A tryptophan, set on a helix beside a pair of leucines, was the most distinctive residue of this site on RNase P component 2 from Vulcanisaeta. The binder was an antibody Fv. All structures and effects were computed by modelling and comparing interfaces, and none was measured.

Target sequence: MRYVILDVYPSDRVDYVLAELNNWFRLLAGKDAIGVELRVVKKYEIGRVIVGVPNPLVKYLRSAIVIVGRSNGTALVTVKVSGTMRKALAIASSVQYLFHEFQNM

Starting Fv: VH: QVELVQSGAEVKKPGESLKISCKGSGYSFTDSALGWVRQAPGKGLEWMGIIVPFDGVTRYSPSFQGQVTISADKSISTAYLQWSSLKASDTAMYYCATLDHSSDAFLYWGQGTLVTVSS VL: DIALTQPASVSGSPGQSITISCTGTSSDIGYYNYVSWYQQHPGKAPKLMIYDVSKRPSGVSNRFSGSKSGNTASLTISGLQAEDEADYYCSSFDFKTFDHVFGGGTKLTVL

A model of the two together, with the target as the first chain:
């Protein structure tokens, strides 16, 4: 399993981003996505989310992130990719939200 | 604004190789999915596959897997569709198109490249 | 490899409304809301008219509308004009084959 930490702006777009990531992940992975589901490990109110994906399929999720990050009105960036849930949770709680400068706009 | 310009028409014989191109401008080519669509003469549209130029991740339609190669050179904002050995049944119009907003919508289209394969 | 079924042709007079149907299955039209419609004039590239069942891209007339019910999507063109005469294709995504699918196309004739 790989754990991808994402920051989303505006923060109310997290569920939209997750839906779009799942759609693009399935499109890109094709038959390799059969029986596979992107796992939402944790959502943070600030606009951060941790997504789990099997190691062989992480490349499809990373490509989906690039595509979805182009969406009008939505910013999406990878904070870190971790090999363990424990490290992902530690990073997610310690790294400053990447869109902090835009939160009061 | 957004523009996809394809290489010119091709006349080929069976067994020859071919590589056609699609150059994008007016948008972030690297960060966009680009698809190829075939239209045989007098027929409908068929999806062939897509590529994400950022990392070269490619997804082929099952009908075209192993039949063509989709690639991109992000340094010149150009995608390619390539055959190692053309067949007469490859005679068709080939379009490149960007996917935007949705995983299943082709928003901007190239002008098409007509490929004719005949003896 | 499941084709979306469209009527081969539809006709109407200027000012009328017409509807083009697109029938699929529970694994494509009936499952996802990723239905799109394309207009193609002779010798031209297709143009996106509708995406996500009912949304219009910028620059597409509000005379074009889309809907879906069950396994059938519909494109409705109101206030029919001569320029609307073209081929129309529906498209969706099939979750069983993981393939984009197009309908066979509908020729719209404006009388």
């Amino acid at each position: 399993m790989r754990y991808v930490i994402l920051d989303v702006y505006p923060s109310d777009r997290v569920d939209y981003v997750l839906a779009e990531l799942n759609n693009w992940f399935r499109l890109l992975a094709g038959k390799d996505a059969i029986g596979v589901e992107l796992r939402v490990v944790k959502k943070y109110e600030i606009g951060r989310v941790i997504v789990g994906v099997p190691n062989p399929l992480v490349k499809y999720l990373r490509s989906a992130i690039v595509i979805v990050g182009r969406s009008n009105g939505t910013a999406l960036v990878t904070v870190k990719v971790s090999g363990t849930m424990r490290k992902a949770l530690a990073i997610a709680s310690s790294v400053q939200y990447l869109f902090h400068e835009f939160q009061n706009m | 604004q957004v523009e996809l310009v394809q290489s010119g028409a091709e006349v080929k014989k069976p067994g020859e190789s071919l590589k056609i191109s699609c150059k994008g401008s007016g948008y972030s080519f690297t960060d966009s999915a680009l698809g190829w669509v075939r239209q045989a003469p007098g027929k409908g549209l068929e999806w062939m596959g897509i590529i994400v130029p950022f990392d070269g991740v490619t997804r082929y339609s099952p009908s075209f897997q192993g039949q063509v190669t989709i690639s991109a050179d992000k340094s010149i904002s150009t995608a390619y569709l390539q055959w190692s050995s053309l067949k007469a049944s490859d005679t068709a119009m080939y379009y490149c198109a960007t996917l935007d907003h949705s995983s299943d919508a082709f928003l901007y289209w190239g002008q098409g490249t007509l490929v004719t394969v005949s003896s | 490899d499941i084709a979306l079924t469209q009527p081969a042709s539809v006709s109407g007079s200027p000012g009328q409304s017409i509807t083009i149907s697109c029938t699929g299955t529970s694994s494509d039209i009936g499952y996802y809301n990723y239905v799109s419609w394309y207009q193609q004039h002779p010798g031209k590239a297709p143009k996106l008219m509708i995406y996500d069942v009912s949304k219009r891209p910028s620059g597409v007339s509000n005379r074009f509308s889309g809907s879906k019910s069950g396994n059938t999507a519909s494109l409705t063109i109101s206030g029919l004009q001569a320029e609307d005469e073209a081929d129309y294709y529906c498209s969706s995504f099939d979750f069983k084959t993981f393939d984009h699918v197009f309908g066979g196309g509908t020729k719209l004739t404006v009388l």

Numbering runs sequentially along each chain and follows no antibody scheme. In the starting model, the heavy chain covered that tryptophan, target Trp24, along with Leu27, Leu28 and a helical face from Tyr60 to Arg70. The light chain met the target between Asn23 and Ile34. Each mutant was made from the best design so far, the baseline, and compared with it.

## Light-chain p.Phe95Lys

Following p.Phe95Lys in CDR-L3, predicted binding was greatly enhanced. The phenylalanine had made no consistent target contact, and the lysine only grazed target Arg26. Elsewhere, heavy-chain Asp104 gained a hydrogen bond and packing with target Trp24, while light-chain Phe98 left target Gly30 and Ile34. The benefit may have been indirect, since the lysine's own contact did not explain it. The change entered the baseline.

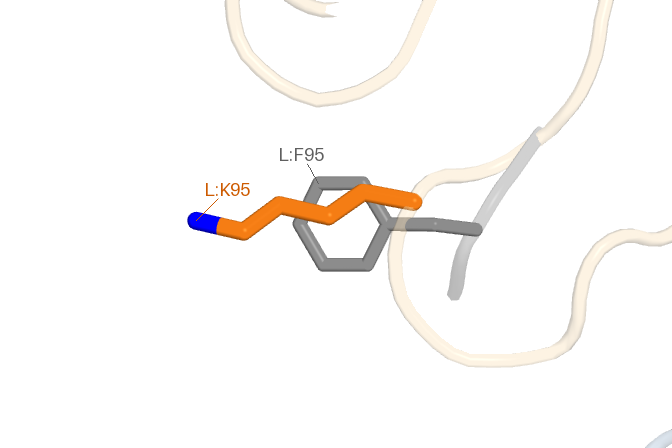
Light-chain p.Phe95Lys, with the old side chain gray and the new one orange; target residues, blue in close-ups, were too distant to draw here. These views use one predicted model apiece and draw its polar contacts as dashes; the discussion ignores those that don't recur across predictions.

## Heavy-chain p.Leu99Gly

Introducing p.Leu99Gly in CDR-H3 brought a decline in predicted binding. The leucine had rested against target Trp24, and glycine kept no lasting contact. The hydrogen bond from the heavy-chain His101 backbone to that tryptophan also disappeared, although heavy-chain Trp47 reached target Leu27. Removing the side chain probably left a gap and loosened the loop. Leucine was retained.

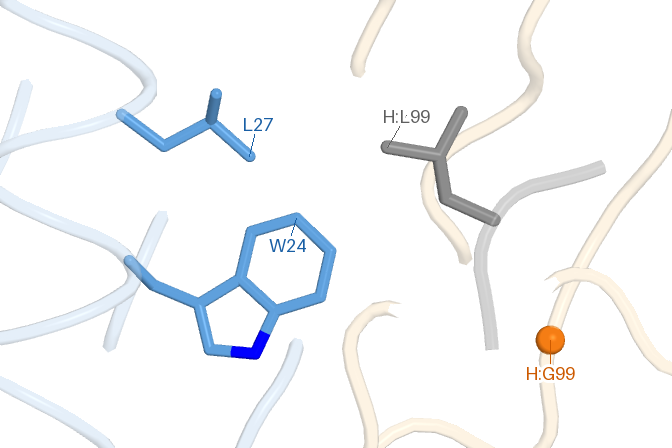
Heavy-chain p.Leu99Gly with target Trp24 and Leu27.

## Heavy-chain p.Ser28Tyr

The p.Ser28Tyr mutant in CDR-H1 was predicted to bind about as tightly as the baseline. Tyrosine lay against target Arg70, which serine had only brushed, and heavy-chain His101 gained contact with target Ile67. An aromatic ring can pair well with arginine, but here the added contact apparently counted for little. The change was not kept.

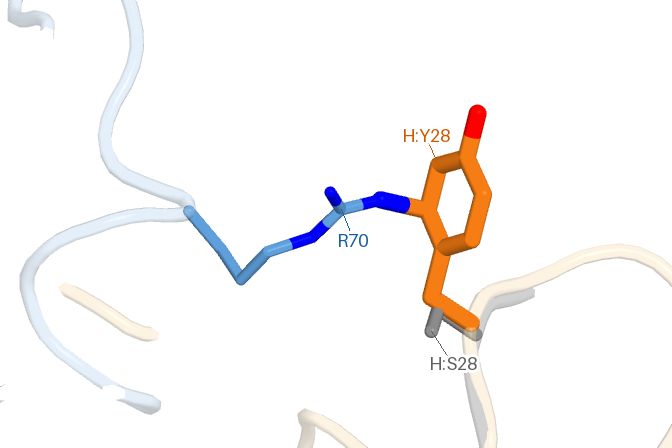
Heavy-chain p.Ser28Tyr with target Arg70.

## Heavy-chain p.Ala33Leu

With p.Ala33Leu in CDR-H1, computed affinity decreased sharply relative to the baseline. Alanine had sat against target Trp24, whereas the mutant could not be placed reliably on the target. There were thus no new contacts to interpret, though a plausible inference was that leucine needed more room than the methyl group it replaced. Alanine stayed.

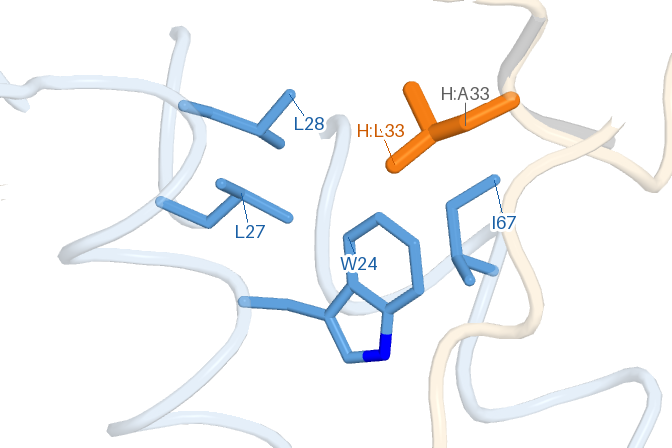
Heavy-chain p.Ala33Leu laid onto the baseline pose, with target Trp24, Leu27, Leu28 and Ile67.

## Heavy-chain p.Phe54Leu

The predicted outcome of p.Phe54Leu in CDR-H2 was a large loss of target engagement. The ring had covered target Val66, and with leucine the modelled complex became uncertain. Hydrophobic character alone seemed insufficient, perhaps because this helical surface called for the ring's reach and flat face. The change was dropped.

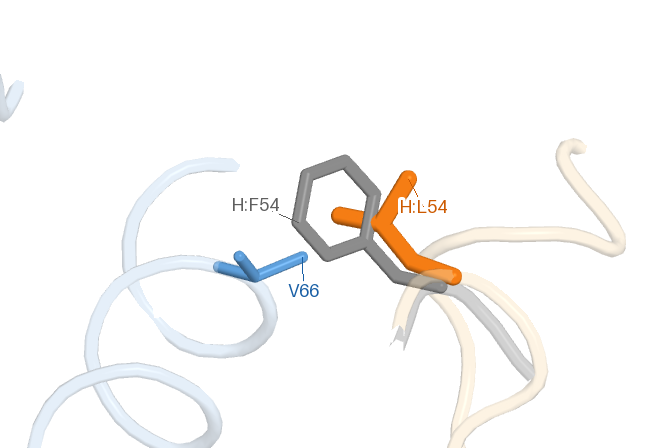
Heavy-chain p.Phe54Leu laid onto the baseline pose, with target Val66.

## Heavy-chain p.His101Phe

Following p.His101Phe in CDR-H3, modelled binding was reduced. Histidine had hydrogen-bonded to target Ser71 and, through its backbone, to target Trp24. Phenylalanine gave up those bonds while touching target Tyr16, Glu20, Trp24, Ile67, Val68 and Ser71. Heavy-chain Asp104 also lost its packing against the tryptophan and lay near the like charge of target Glu20. Broader contact apparently could not repay the polar costs, so histidine remained.

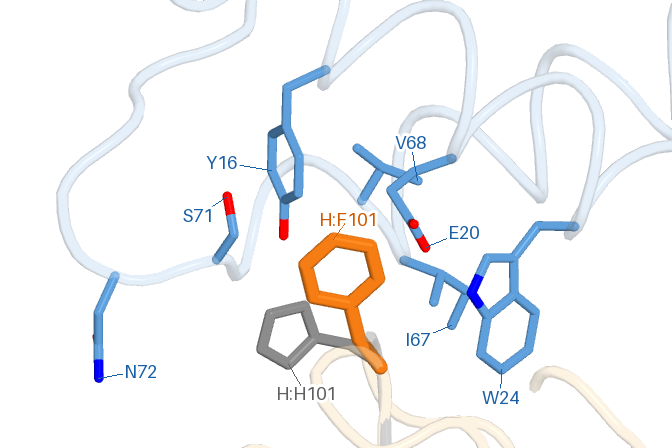
Heavy-chain p.His101Phe with target residues including Tyr16, Glu20, Trp24, Ile67 and Ser71.

## Heavy-chain p.Asp55Tyr

Introducing p.Asp55Tyr in CDR-H2 gave a steep decline in predicted binding. Aspartate's hydrogen bond to target Ser63 gave way to simple packing. Heavy-chain Ile50 also lost target Leu28, and heavy-chain Asp104 lost target Trp24, although light-chain Phe98 picked up target Gly30 and Ala33. A short carboxylate suits a serine hydroxyl, and the bulky ring may have shifted the wider interface. The baseline stood.

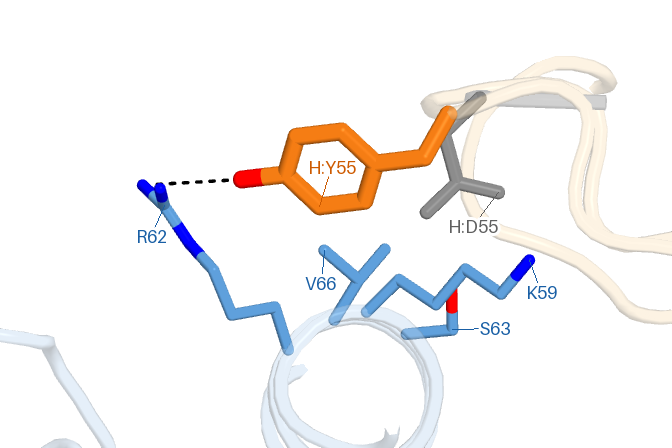
Heavy-chain p.Asp55Tyr with target Lys59, Arg62, Ser63 and Val66.

## Heavy-chain p.Asp104Phe

The p.Asp104Phe mutant in CDR-H3 was predicted to bind more tightly than the baseline. Aspartate had touched and hydrogen-bonded to target Trp24. Phenylalanine surrendered the bond but spread across target Asn23, Trp24 and Leu27, and the light-chain Lys96 backbone gained a hydrogen bond to target Arg26. A ring probably matched this largely nonpolar patch better than a charge did. The change was carried forward.

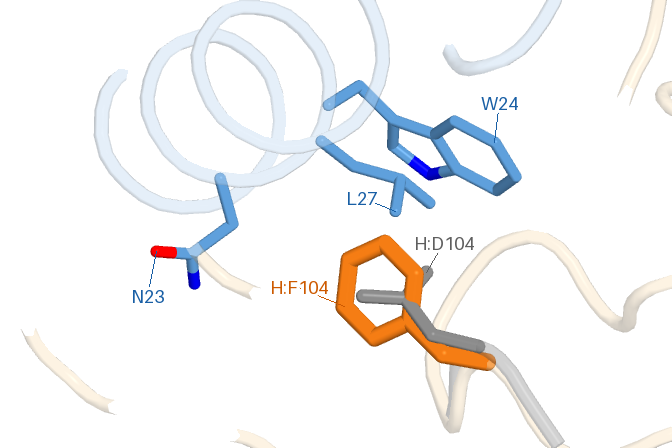
Heavy-chain p.Asp104Phe with target Asn23, Trp24 and Leu27.

## Heavy-chain p.Phe104Arg

With p.Phe104Arg at the same position, computed affinity decreased relative to the new baseline. Arginine formed a salt bridge with target Glu20 and still touched Trp24 and Leu27, but no longer Asn23. Heavy-chain Val57 also parted from target Ser63. The ion pair apparently did not offset replacing a ring with a charge beside nonpolar residues. Phenylalanine stayed.

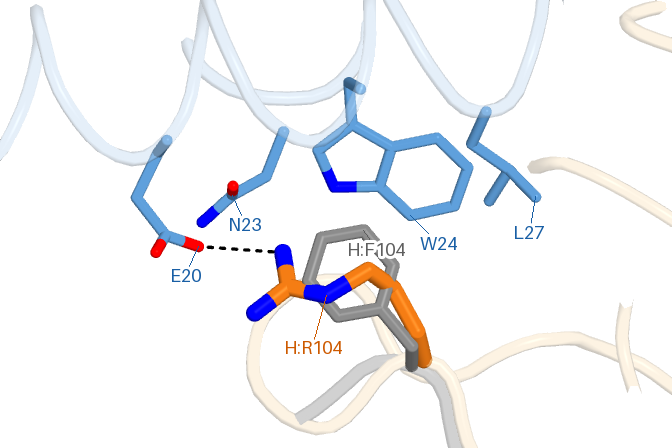
Heavy-chain p.Phe104Arg with target Glu20, Asn23, Trp24 and Leu27.

## Heavy-chain p.Ser102Lys

The outcome of p.Ser102Lys in CDR-H3 was essentially no shift in predicted engagement. Serine had skimmed target Tyr16 and Glu20, and lysine settled against that tyrosine. Heavy-chain Ser32 gained a hydrogen bond to target Arg70, and heavy-chain His101 leaned on target Trp24. The contacts did not explain why these additions brought no benefit. Serine was kept.

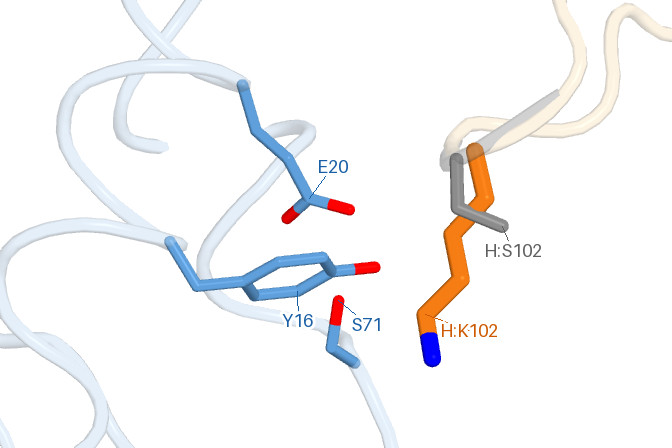
Heavy-chain p.Ser102Lys with target Tyr16, Glu20 and Ser71.

## Heavy-chain p.Ala33Trp

Following p.Ala33Trp in CDR-H1, predicted binding was severely reduced. Alanine had fitted against target Trp24, but the mutant yielded no trustworthy arrangement of the complex. As with leucine, crowding was the likely cause, whatever an indole might have offered in aromatic stacking. The change was discarded.

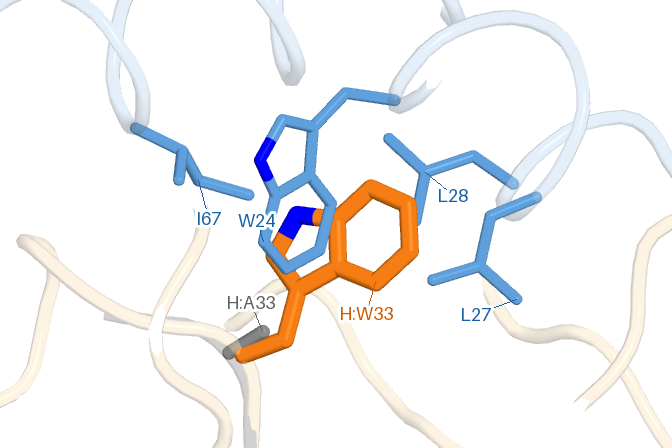
Heavy-chain p.Ala33Trp laid onto the baseline pose, with target Trp24, Leu27, Leu28 and Ile67.

## Heavy-chain p.Ala33Lys

Introducing p.Ala33Lys produced a large decline in expected binding. Again, no dependable model showed what replaced alanine's contact with target Trp24. Aliphatic, aromatic and charged replacements had now fared alike, suggesting size as the shared problem, with charge burial a possible extra cost for lysine. Alanine remained.

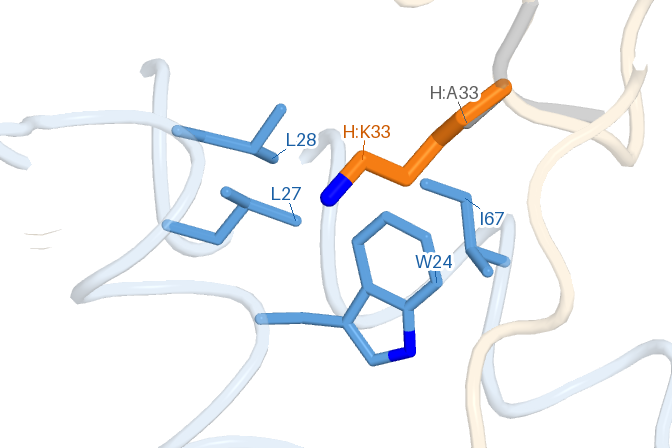
Heavy-chain p.Ala33Lys laid onto the baseline pose, with target Trp24, Leu27, Leu28 and Ile67.

## Light-chain p.Phe98Ile

The p.Phe98Ile mutant in CDR-L3 was predicted to bind less tightly than the baseline. Phenylalanine had by then lain against target Asn23, Arg26 and Leu27, whereas isoleucine touched target Arg26, Gly30, Ala33 and Ile34. Light-chain Phe93 gained target Leu27, but the backbones of light-chain Lys95 and Lys96 lost their hydrogen bonds to target Arg26. Isoleucine offered no polar substitute, which may account for the decline. It was not adopted.

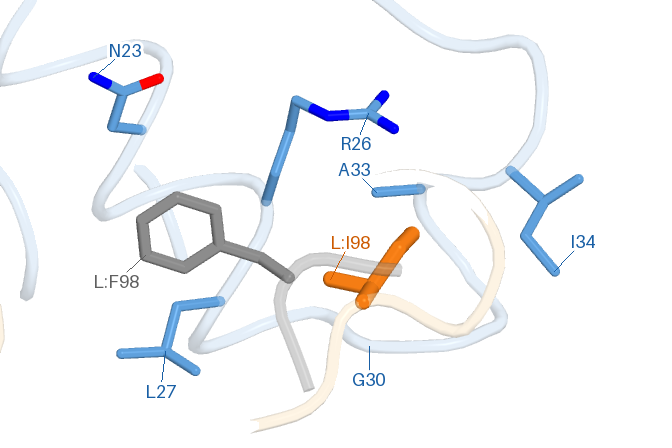
Light-chain p.Phe98Ile with target Asn23, Arg26, Leu27, Gly30, Ala33 and Ile34.

## Light-chain p.Phe98Asn

With p.Phe98Asn, computed affinity increased relative to the baseline. In place of the ring's packing, asparagine nestled against target Arg26 and Gly30, hydrogen-bonding to the arginine and to the glycine backbone. Light-chain Phe93 gained contact with target Arg26 and Leu27, although the light-chain Lys96 backbone lost its bond to the arginine. An amide can both donate and accept hydrogen bonds, which probably suited this junction of helix and loop. The change joined the baseline.

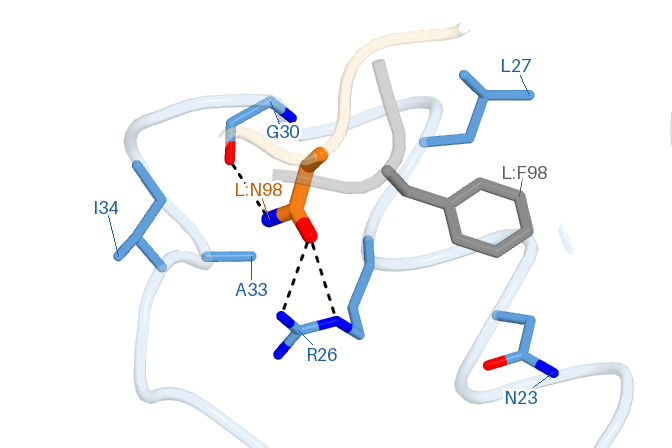
Light-chain p.Phe98Asn with target Asn23, Arg26, Leu27, Gly30, Ala33 and Ile34.

## Heavy-chain p.Val52Leu

The predicted outcome of p.Val52Leu in CDR-H2 was a loss of engagement. Valine had bridged target Leu28 and Ile67, while leucine kept only the latter, and heavy-chain Val57 lost target Ser63. The compact, beta-branched shape seemed to fit better than the longer one, and valine was retained.

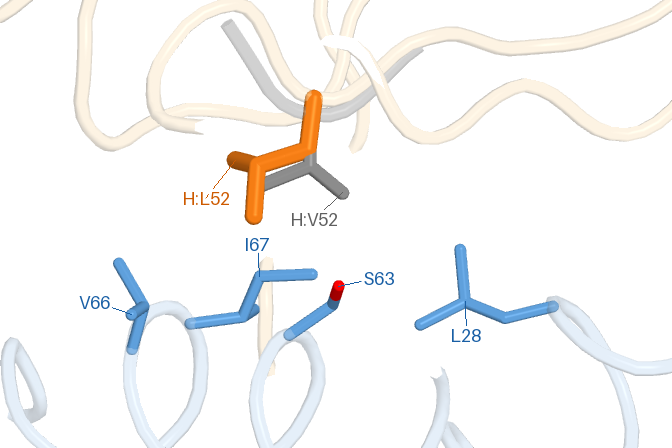
Heavy-chain p.Val52Leu with target Leu28, Ser63, Val66 and Ile67.

## The resulting design

The best design combined light-chain p.Phe95Lys and p.Phe98Asn with heavy-chain p.Asp104Phe. Its interface was modelled with confidence, and its predicted binding was far better than that of the starting Fv.

Final Fv: VH: QVELVQSGAEVKKPGESLKISCKGSGYSFTDSALGWVRQAPGKGLEWMGIIVPFDGVTRYSPSFQGQVTISADKSISTAYLQWSSLKASDTAMYYCATLDHSSFAFLYWGQGTLVTVSS VL: DIALTQPASVSGSPGQSITISCTGTSSDIGYYNYVSWYQQHPGKAPKLMIYDVSKRPSGVSNRFSGSKSGNTASLTISGLQAEDEADYYCSSFDKKTNDHVFGGGTKLTVL

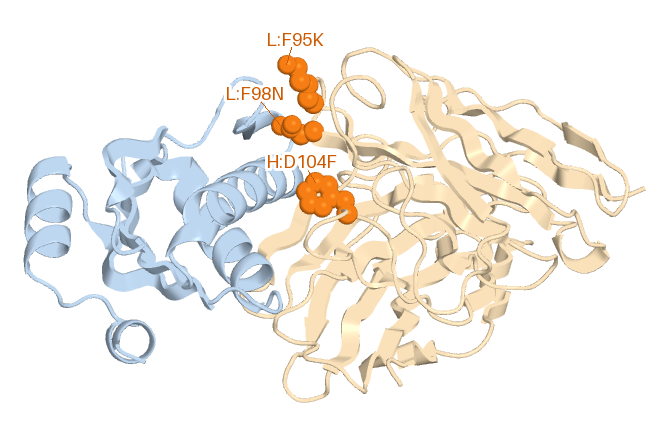
The final complex, with the target pale blue, the binder pale orange and the side chains that differ from the start as orange spheres.

The predictions favored a close nonpolar fit around target Trp24 and Leu27: a small alanine at heavy-chain 33, leucine at 99 and phenylalanine at 104. Along the target face from Ser63 to Ser71, they favored compact heavy-chain Val52, aromatic Phe54, and hydrogen bonding from Asp55 and His101. Near target Arg26 and Gly30, they preferred an amide at light-chain 98 and, for less clear reasons, lysine over phenylalanine at 95.

Larger side chains at heavy-chain 28 and 102 made little difference. The predictions argued against enlarging heavy-chain 33 or 52, trimming 54 or 99, putting a charge at 104, or trading the hydrogen bonds at 55 and 101 for aromatic bulk.